Side-chain replacements in a minibinder against a GON domain-containing protein

The target is a GON domain-containing protein, possibly a single domain of it: MGDKDLVGRCGLYCGACGIYRAHKDDGEYLGRVASFLKCPPEKVRCEGCQVLTPECWGNECEIVKCLNEKGHQFCYECSAYDKHTCQRFEKFSGEYLKEDKVDLRANLSRIKAGEVDAWLKESAENFRCIHCGKPLPTSSFRKKCYHCGQELPS

The starting binder is a helical miniprotein of 84 residues: GLSRGERIVLSMERLEDEVAEYTKKNLDEMTADQVKKIADAMMAEFDKQLAKIDDEDPAKMLRHNKMLMKMKLMDFYFAAAKRQ

Here is the predicted structure of the unmutated complex.
Amino acid sequence: MGDKDLVGRCGLYCGACGIYRAHKDDGEYLGRVASFLKCPPEKVRCEGCQVLTPECWGNECEIVKCLNEKGHQFCYECSAYDKHTCQRFEKFSGEYLKEDKVDLRANLSRIKAGEVDAWLKESAENFRCIHCGKPLPTSSFRKKCYHCGQELPS
Amino acid sequence: GLSRGERIVLSMERLEDEVAEYTKKNLDEMTADQVKKIADAMMAEFDKQLAKIDDEDPAKMLRHNKMLMKMKLMDFYFAAAKRQ
Repeated sequence: MGDKDLVGRCGLYCGACGIYRAHKDDGEYLGRVASFLKCPPEKVRCEGCQVLTPECWGNECEIVKCLNEKGHQFCYECSAYDKHTCQRFEKFSGEYLKEDKVDLRANLSRIKAGEVDAWLKESAENFRCIHCGKPLPTSSFRKKCYHCGQELPS
Repeated sequence: GLSRGERIVLSMERLEDEVAEYTKKNLDEMTADQVKKIADAMMAEFDKQLAKIDDEDPAKMLRHNKMLMKMKLMDFYFAAAKRQ
């Protein structure tokens, strides 16, 4: 079964999050993320948004802060979610759908329906290099796998 | 109308779109350092505008949008860096 810590509270698969991948893959990718964020590599930490520590990048996430303030585990527990009136979530999910073709509402529907194990398995398979099989973050802009160097489909 | 904070959020959203479209359109011709320079300028502009917002809700929205923009620019940065 999949790692339940990777079930994003907003519907994101944390195994494909850029910060999570930088932390787990280490090496040059971690170094470049840390350089971009202007912080030491040891500060680029994430084990998933279900298990955030004070060092995790996810603590800057206004969605996570909101869920903690309201005592919700997932965005679908908030009345504003079904009404489509949460401006932060509408912006967040809209950007993922537009830029990465990731439908966070569809993910949350499967999570709410109890399909977590199947969803985690499919997500781990979907977010990987077709050449070397290693995990990759979401992004339609990535042209090459940073593990094996091979071109990725657009 | 809109509060000052709400107007700032909307103004920044237009700038976010312009910067993202410019960077995306020109990405194949940009170095990673050029993308990082754009990202640094954008983060500085977010911080400048955030300092002007007194109301909690627009401030939370702008911090949210800053995070999203930072992640997007990080993806562009990696795309440029991997060509090198």

The site on the target is mostly helical. It includes the hydrophobic residues Ile19, Val33, Phe36, Leu37, Trp57 and Phe92, many charged side chains, and a loop containing Ser139, Phe141 and Arg142. The binder faces it mainly with its third helix. All structures and binding outcomes here come from prediction rather than measurement. Each mutant is compared with the parent sequence, meaning the best design up to that point.

We begin with glutamate 16 to arginine, in the binder's first helix, where Glu16 forms a salt bridge with target Lys91. In the prediction, this replacement appears to compromise binding severely. No reliable bound arrangement emerges, plausibly because an attraction to Lys91 has become a repulsion.

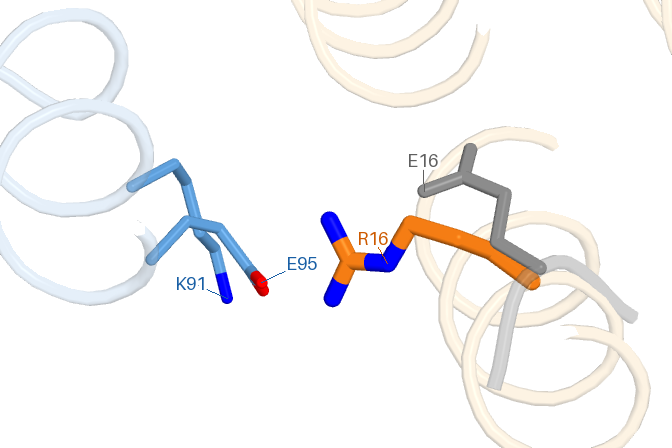
Glutamate 16 to arginine, with the old side chain in gray, the new one in orange, and target Lys91 and Glu95 in blue. Each close-up shows one of several predicted models, with close polar atoms joined by dashes; a bond that most other predictions lack is treated as absent in the text.

Histidine 64 to aspartate alters a third-helix residue that rests against target Glu62, Ile63, Arg88 and Phe92 and hydrogen bonds to the Arg88 backbone. If this replacement is made, binding is predicted to drop sharply. The complex becomes uncertain. Aspartate probably cannot fill the space of the ring, and it brings negative charge close to target Glu62.

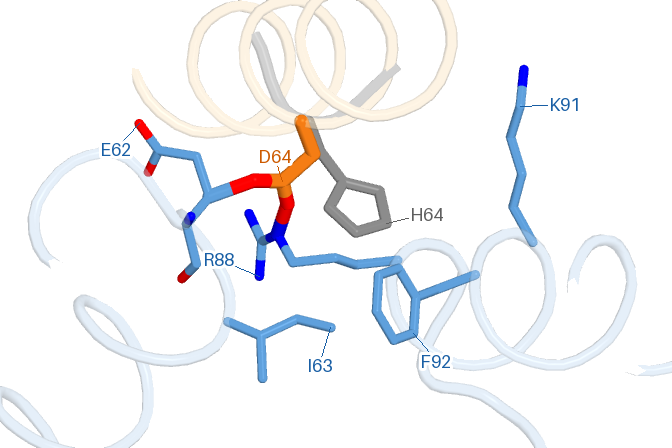
Histidine 64 to aspartate, with target Glu62, Ile63, Arg88, Lys91 and Phe92.

Further along that helix is aspartate 75 to glycine. Asp75 touches target Ser139 and pairs with Arg142, though it also lies near the target's like-charged Asp100. On this prediction, the replacement would make binding much weaker. The binder has no dependable placement. Glycine gives up the side-chain contacts with the loop and may also loosen the helix.

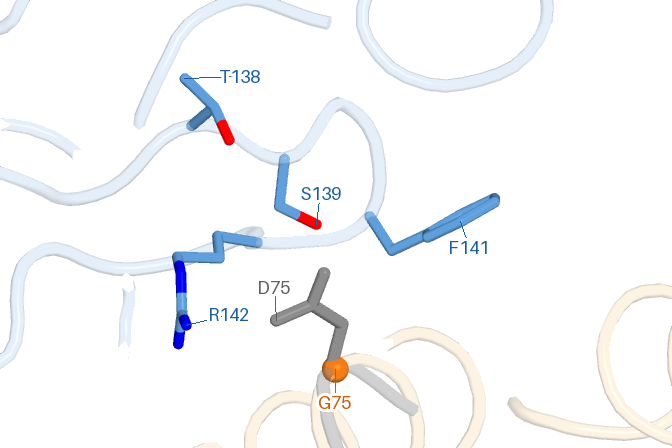
Aspartate 75 to glycine, laid onto the parent's pose, with target Thr138, Ser139, Phe141 and Arg142.

Lysine 60 to arginine lies early in the third helix, where Lys60 leans on target Glu62 and forms a salt bridge with Glu69. There is reason to expect binding that is neither stronger nor weaker. Arg60 keeps the Glu69 bridge, suggesting that either positive side chain serves. The parent sequence retains lysine.

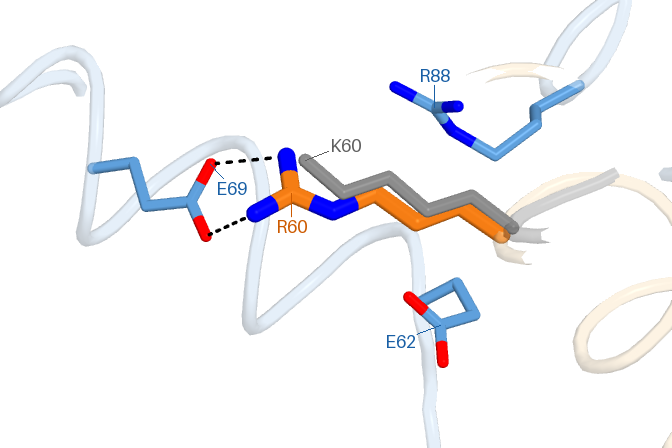
Lysine 60 to arginine, with target Glu62, Glu69 and Arg88.

One turn along comes arginine 63 to asparagine. Arg63 lies against target Glu62 and pairs with its charge, despite the target's positive Lys65 nearby. This mutant is predicted to fall far short of the parent sequence. It yields no trustworthy complex, perhaps because short, neutral asparagine cannot reproduce the hold on Glu62.

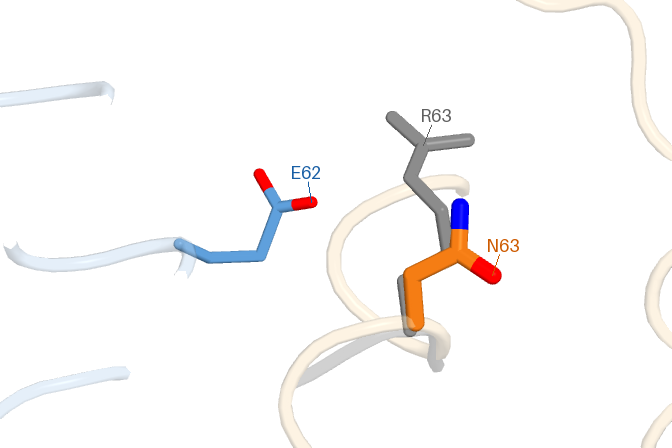
Arginine 63 to asparagine, laid onto the parent's pose, with target Glu62.

In the second helix, aspartate 40 to leucine changes the salt-bridge partner of target Lys38. As modelled, the replacement appears to harm binding greatly. The binder's position is left unresolved. Leucine cannot pair with lysine, so that charge pair may be an important anchor for this helix.

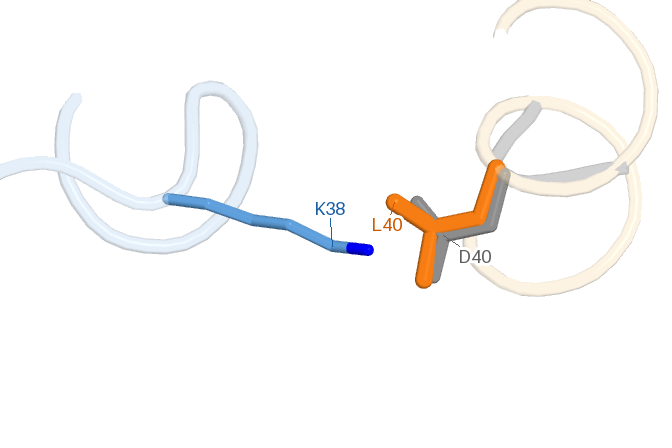
Aspartate 40 to leucine, laid onto the parent's pose, with target Lys38.

Lysine 72 to aspartate returns us to the third helix, where Lys72 bridges target Glu95 and Glu99. If this replacement is applied, predicted binding goes down steeply. No convincing bound structure results, and the likely cause is a negative side chain facing an acidic patch.

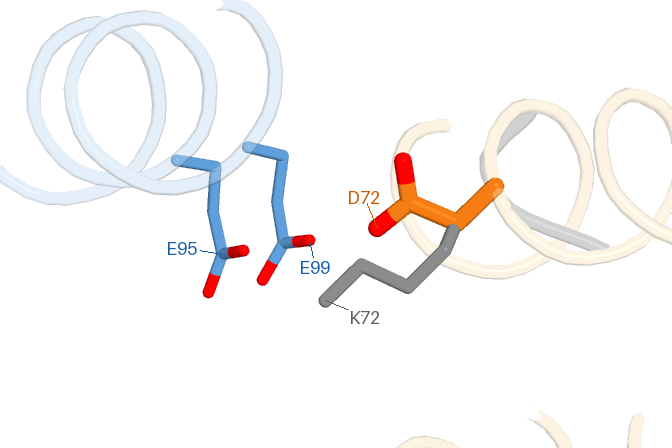
Lysine 72 to aspartate, laid onto the parent's pose, with target Glu95 and Glu99.

Phenylalanine 78 to leucine sits late in the third helix, where the ring contacts target Tyr29, Arg32 and Val33. On this prediction, the replacement would make binding much stronger. Leu78 touches the same residues. Elsewhere, binder Lys36 gains hydrogen bonds to target Ser35 and binder Lys60 meets target Arg88, while binder Met67 leaves target Cys61. The smaller hydrophobic side chain may let the whole binder settle more comfortably. Leu78 is carried forward into the parent sequence.

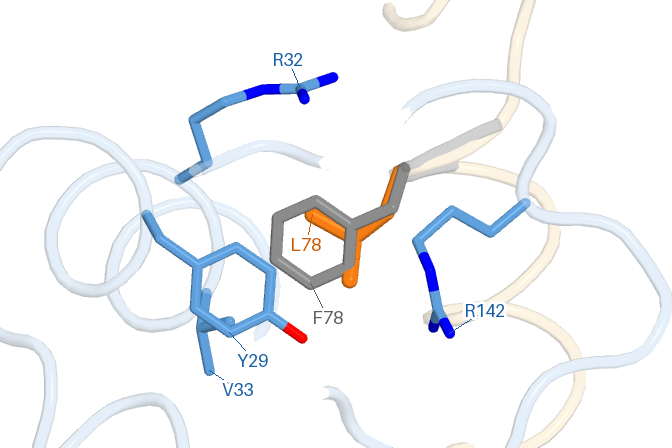
Phenylalanine 78 to leucine, with target Tyr29, Arg32, Val33 and Arg142.

Arginine 63 to lysine is made in this new parent, where Arg63 still packs and pairs with target Glu62. There is reason to expect far weaker binding. The complex cannot be modelled with confidence. Since lysine is also positive, charge alone seems insufficient, and the reach or flat guanidinium group of arginine may matter.

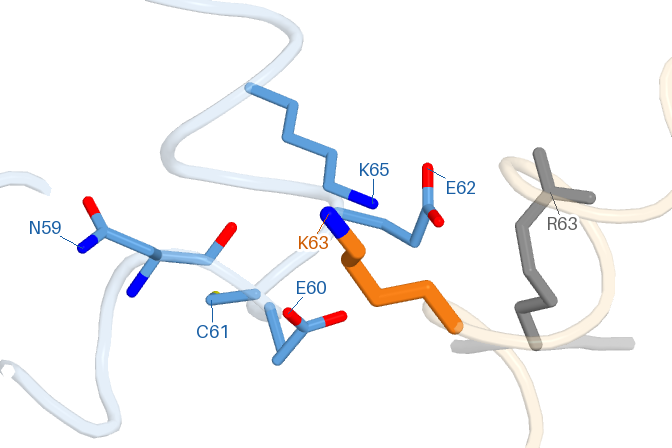
Arginine 63 to lysine, laid onto the parent's pose, with target Glu60, Cys61, Glu62 and Lys65.

Lysine 70 to leucine falls in the middle of the third helix, where Lys70 rests on target Leu37 and Trp57. Set against the parent sequence, this mutant is predicted to do much worse. Leu70 makes no lasting target contact, binder Lys36 loses its hydrogen bonds to target Ser35, and binder Lys60 loses its bridge to target Glu69. These distant losses suggest a shift of the binder in this background, though the contacts do not explain why it would move.

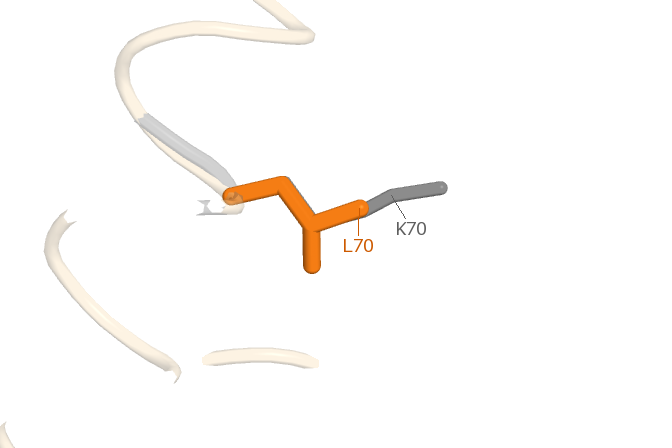
Lysine 70 to leucine, with the parent laid onto the mutant's pose and no target residue near enough to draw.

Next is lysine 60 to glutamine. In the current parent, Lys60 bridges target Glu69 and touches Arg88. By the calculation, this replacement appears to undermine binding badly, and no well-defined complex forms. Arginine is tolerated here and neutral glutamine is not, which points to a need for positive charge opposite Glu69.

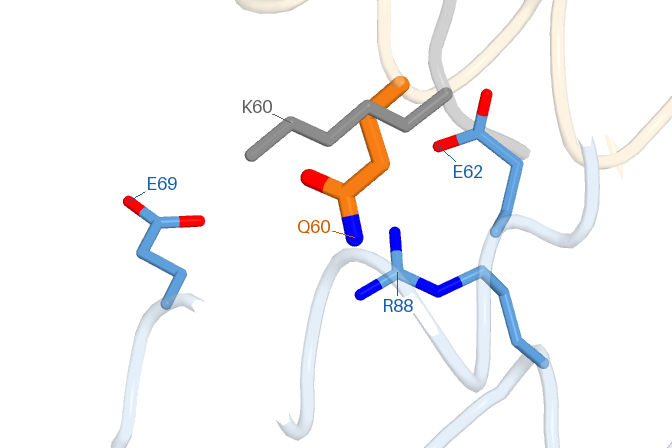
Lysine 60 to glutamine, laid onto the parent's pose, with target Glu62, Glu69 and Arg88.

Lysine 82 to glutamate is near the end of the third helix. Lys82 touches target Tyr146 in the starting design but has no consistent partner in the current parent. If this replacement is made, binding is expected to go up. Glu82 lies against target Arg142 and forms a salt bridge with it, while binder Met67 regains target Cys61 and binder Lys60 leaves target Arg88. An acidic side chain probably suits this basic loop better than lysine does. Glu82 joins Leu78 in the parent sequence.

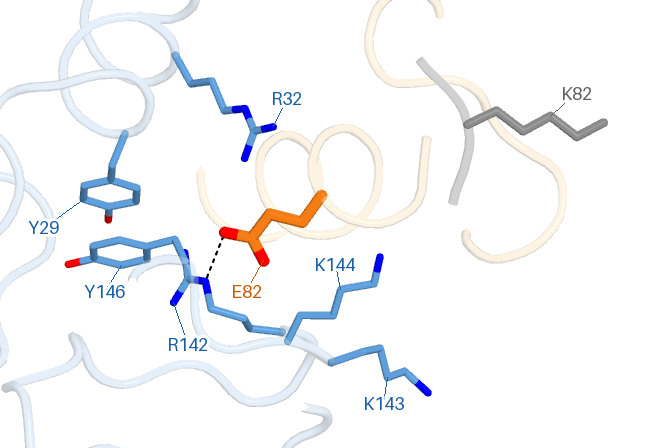
Lysine 82 to glutamate, with the parent laid onto the mutant's pose, among target Tyr29, Arg32, Arg142, Lys143, Lys144 and Tyr146.

Arginine 63 to methionine again changes the residue that packs and pairs with target Glu62. On this prediction, binding would be much weaker. The binder finds no reliable placement. Taken with asparagine and lysine, this suggests that neither length nor charge alone can stand in for arginine.

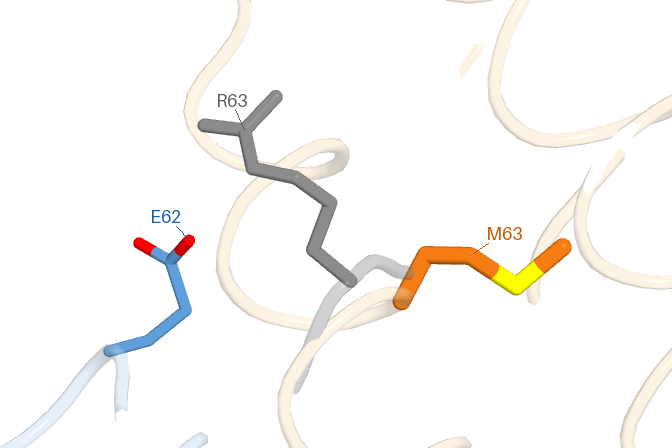
Arginine 63 to methionine, laid onto the parent's pose, with target Glu62.

Aspartate 75 to leucine changes a residue that now touches target Ser139 and hydrogen bonds to it. There is reason to expect weaker binding. Leu75 still touches Ser139 but cannot make the hydrogen bond, and binder Glu82 loses its packing against target Arg142. Together with the glycine mutant, this suggests that the loop prefers a polar partner here.

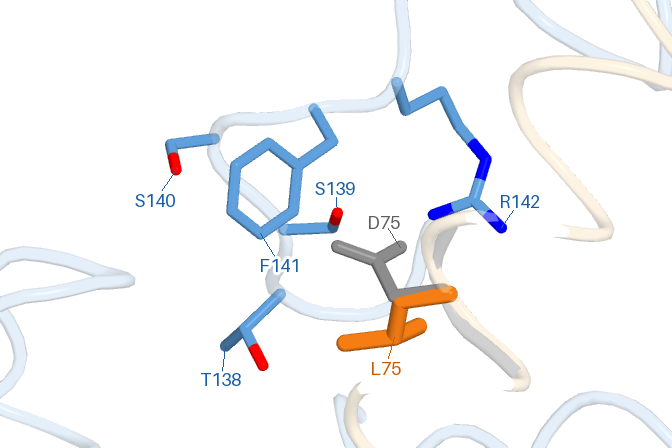
Aspartate 75 to leucine, with target Thr138, Ser139, Ser140, Phe141 and Arg142.

Aspartate 57 to glutamate is at the start of the third helix, where Asp57 has no regular contact with the target. This mutant is predicted to roughly match the parent sequence. The longer Glu57 forms a salt bridge with target Arg88, and binder Ala79 and Ala81 meet target Arg142 and Arg32, respectively. The added contacts bring no clear benefit, perhaps because water competes for a peripheral charge pair, and the replacement is not kept.

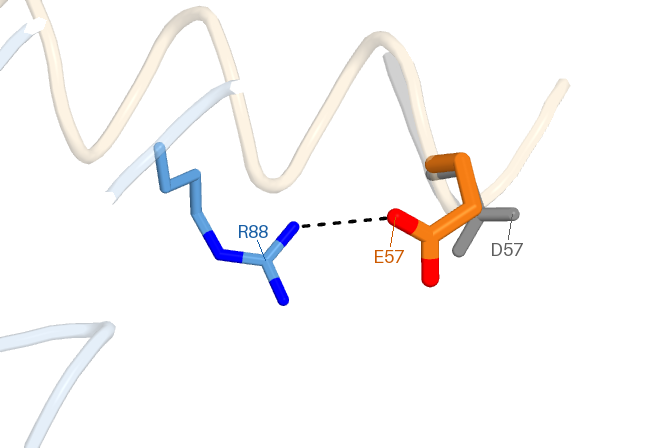
Aspartate 57 to glutamate, with target Arg88.

Glutamate 16 to methionine revisits the first-helix salt bridge to target Lys91. In the prediction, the replacement appears to be neutral. Met16 lies against Lys91, and binder Asp17 picks up a salt bridge to it. With a neighbor able to compensate, the arginine result probably reflects the added positive charge more than the missing glutamate. The parent sequence keeps Glu16.

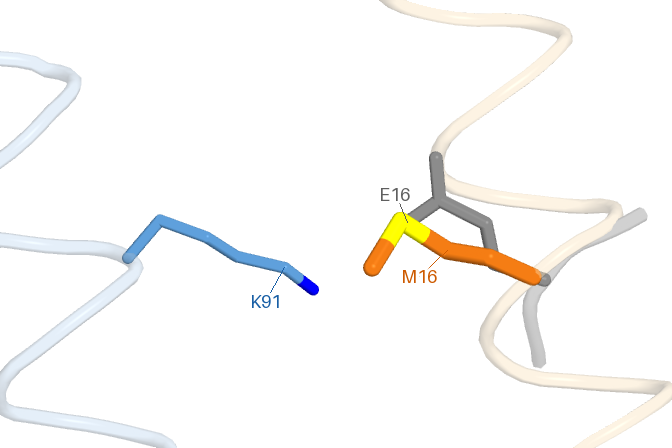
Glutamate 16 to methionine, with target Lys91.

Lysine 70 to leucine is now made in the parent carrying Glu82, where Lys70 touches target Trp57. If it is applied here, predicted binding stays about flat. Leu70 nestles against target Phe36, Leu37 and Trp57, a reasonable setting for leucine, but it is not carried forward. The same replacement is far more damaging with Lys82, so its effect seems to depend on the background, and the Glu82 bridge may help steady the binder.

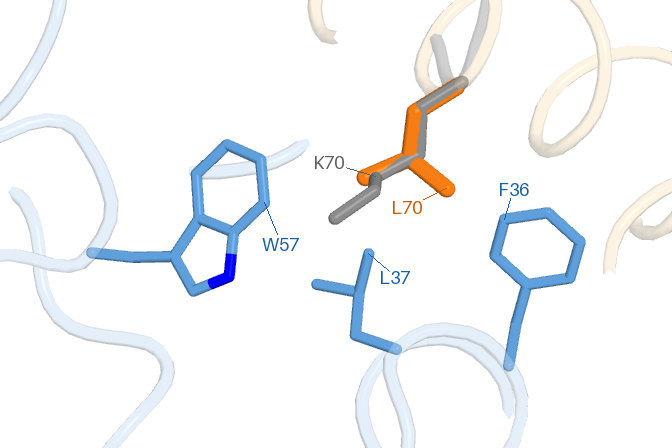
Lysine 70 to leucine, with target Phe36, Leu37 and Trp57.

Methionine 67 to glutamine changes a third-helix residue resting on target Cys61. On this prediction, binding would be little different. Gln67 touches target Trp57 instead, while target Arg142 gains a salt bridge with binder Asp75 and contacts with binder Leu78 and Ala79. The position seems to accept a polar side chain of similar size. The parent sequence keeps Met67.

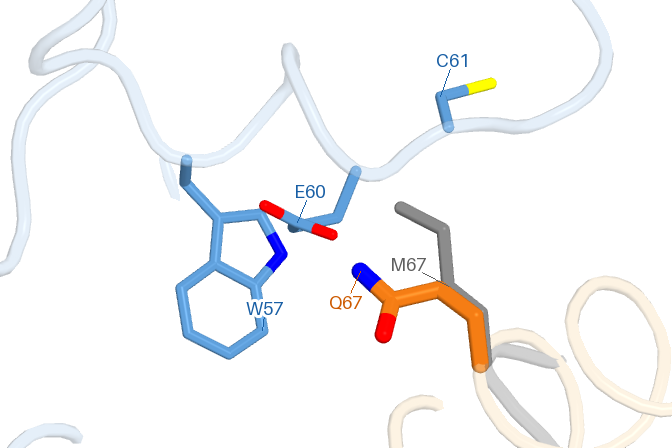
Methionine 67 to glutamine, with target Trp57, Glu60 and Cys61.

The best design overall combines phenylalanine 78 to leucine with lysine 82 to glutamate. It is predicted to bind far better than the starting binder, and its interface is modelled with confidence.

Its sequence is: GLSRGERIVLSMERLEDEVAEYTKKNLDEMTADQVKKIADAMMAEFDKQLAKIDDEDPAKMLRHNKMLMKMKLMDFYLAAAERQ

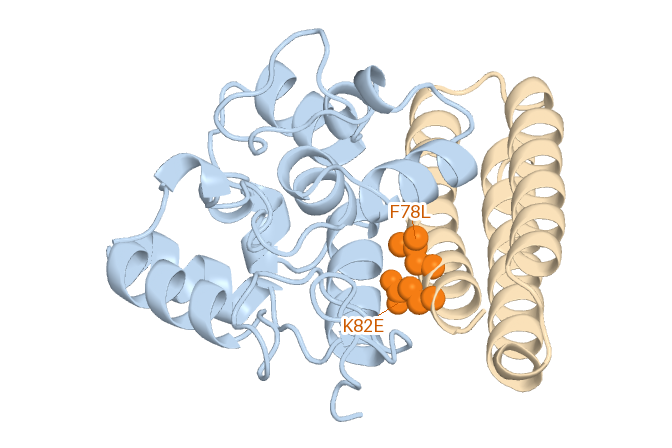
The whole final complex, with the target in pale blue, the binder in pale orange, and the changed side chains Leu78 and Glu82 as orange spheres.

The predictions favor a binder whose third helix carries most of the interface. Binder Leu68, Met71, Met74 and Tyr77 cover hydrophobic target residues in the model, although no mutant tests them. At binder position 78, leucine is preferred to phenylalanine against target Tyr29, Arg32 and Val33. At position 64, histidine is strongly preferred to aspartate beside target Glu62, Arg88 and Phe92.

Around this core, the predictions favor matched polar partners. On the binder, that means lysine or arginine at 60 for target Glu69, arginine itself at 63 for target Glu62, and lysine at 72 for the acidic patch at target Glu95. It also means aspartate at 40 for target Lys38, aspartate at 75 for target Ser139, and glutamate at 82 for target Arg142. Binder positions 16, 57 and 67 allow some variation, while 70 accepts leucine only in the background with Glu82. The changes predicted to be worth avoiding are placing like charges face to face, as arginine at 16 or aspartate at 72 would, and stripping the charge from positions 40, 60, 63 or 75.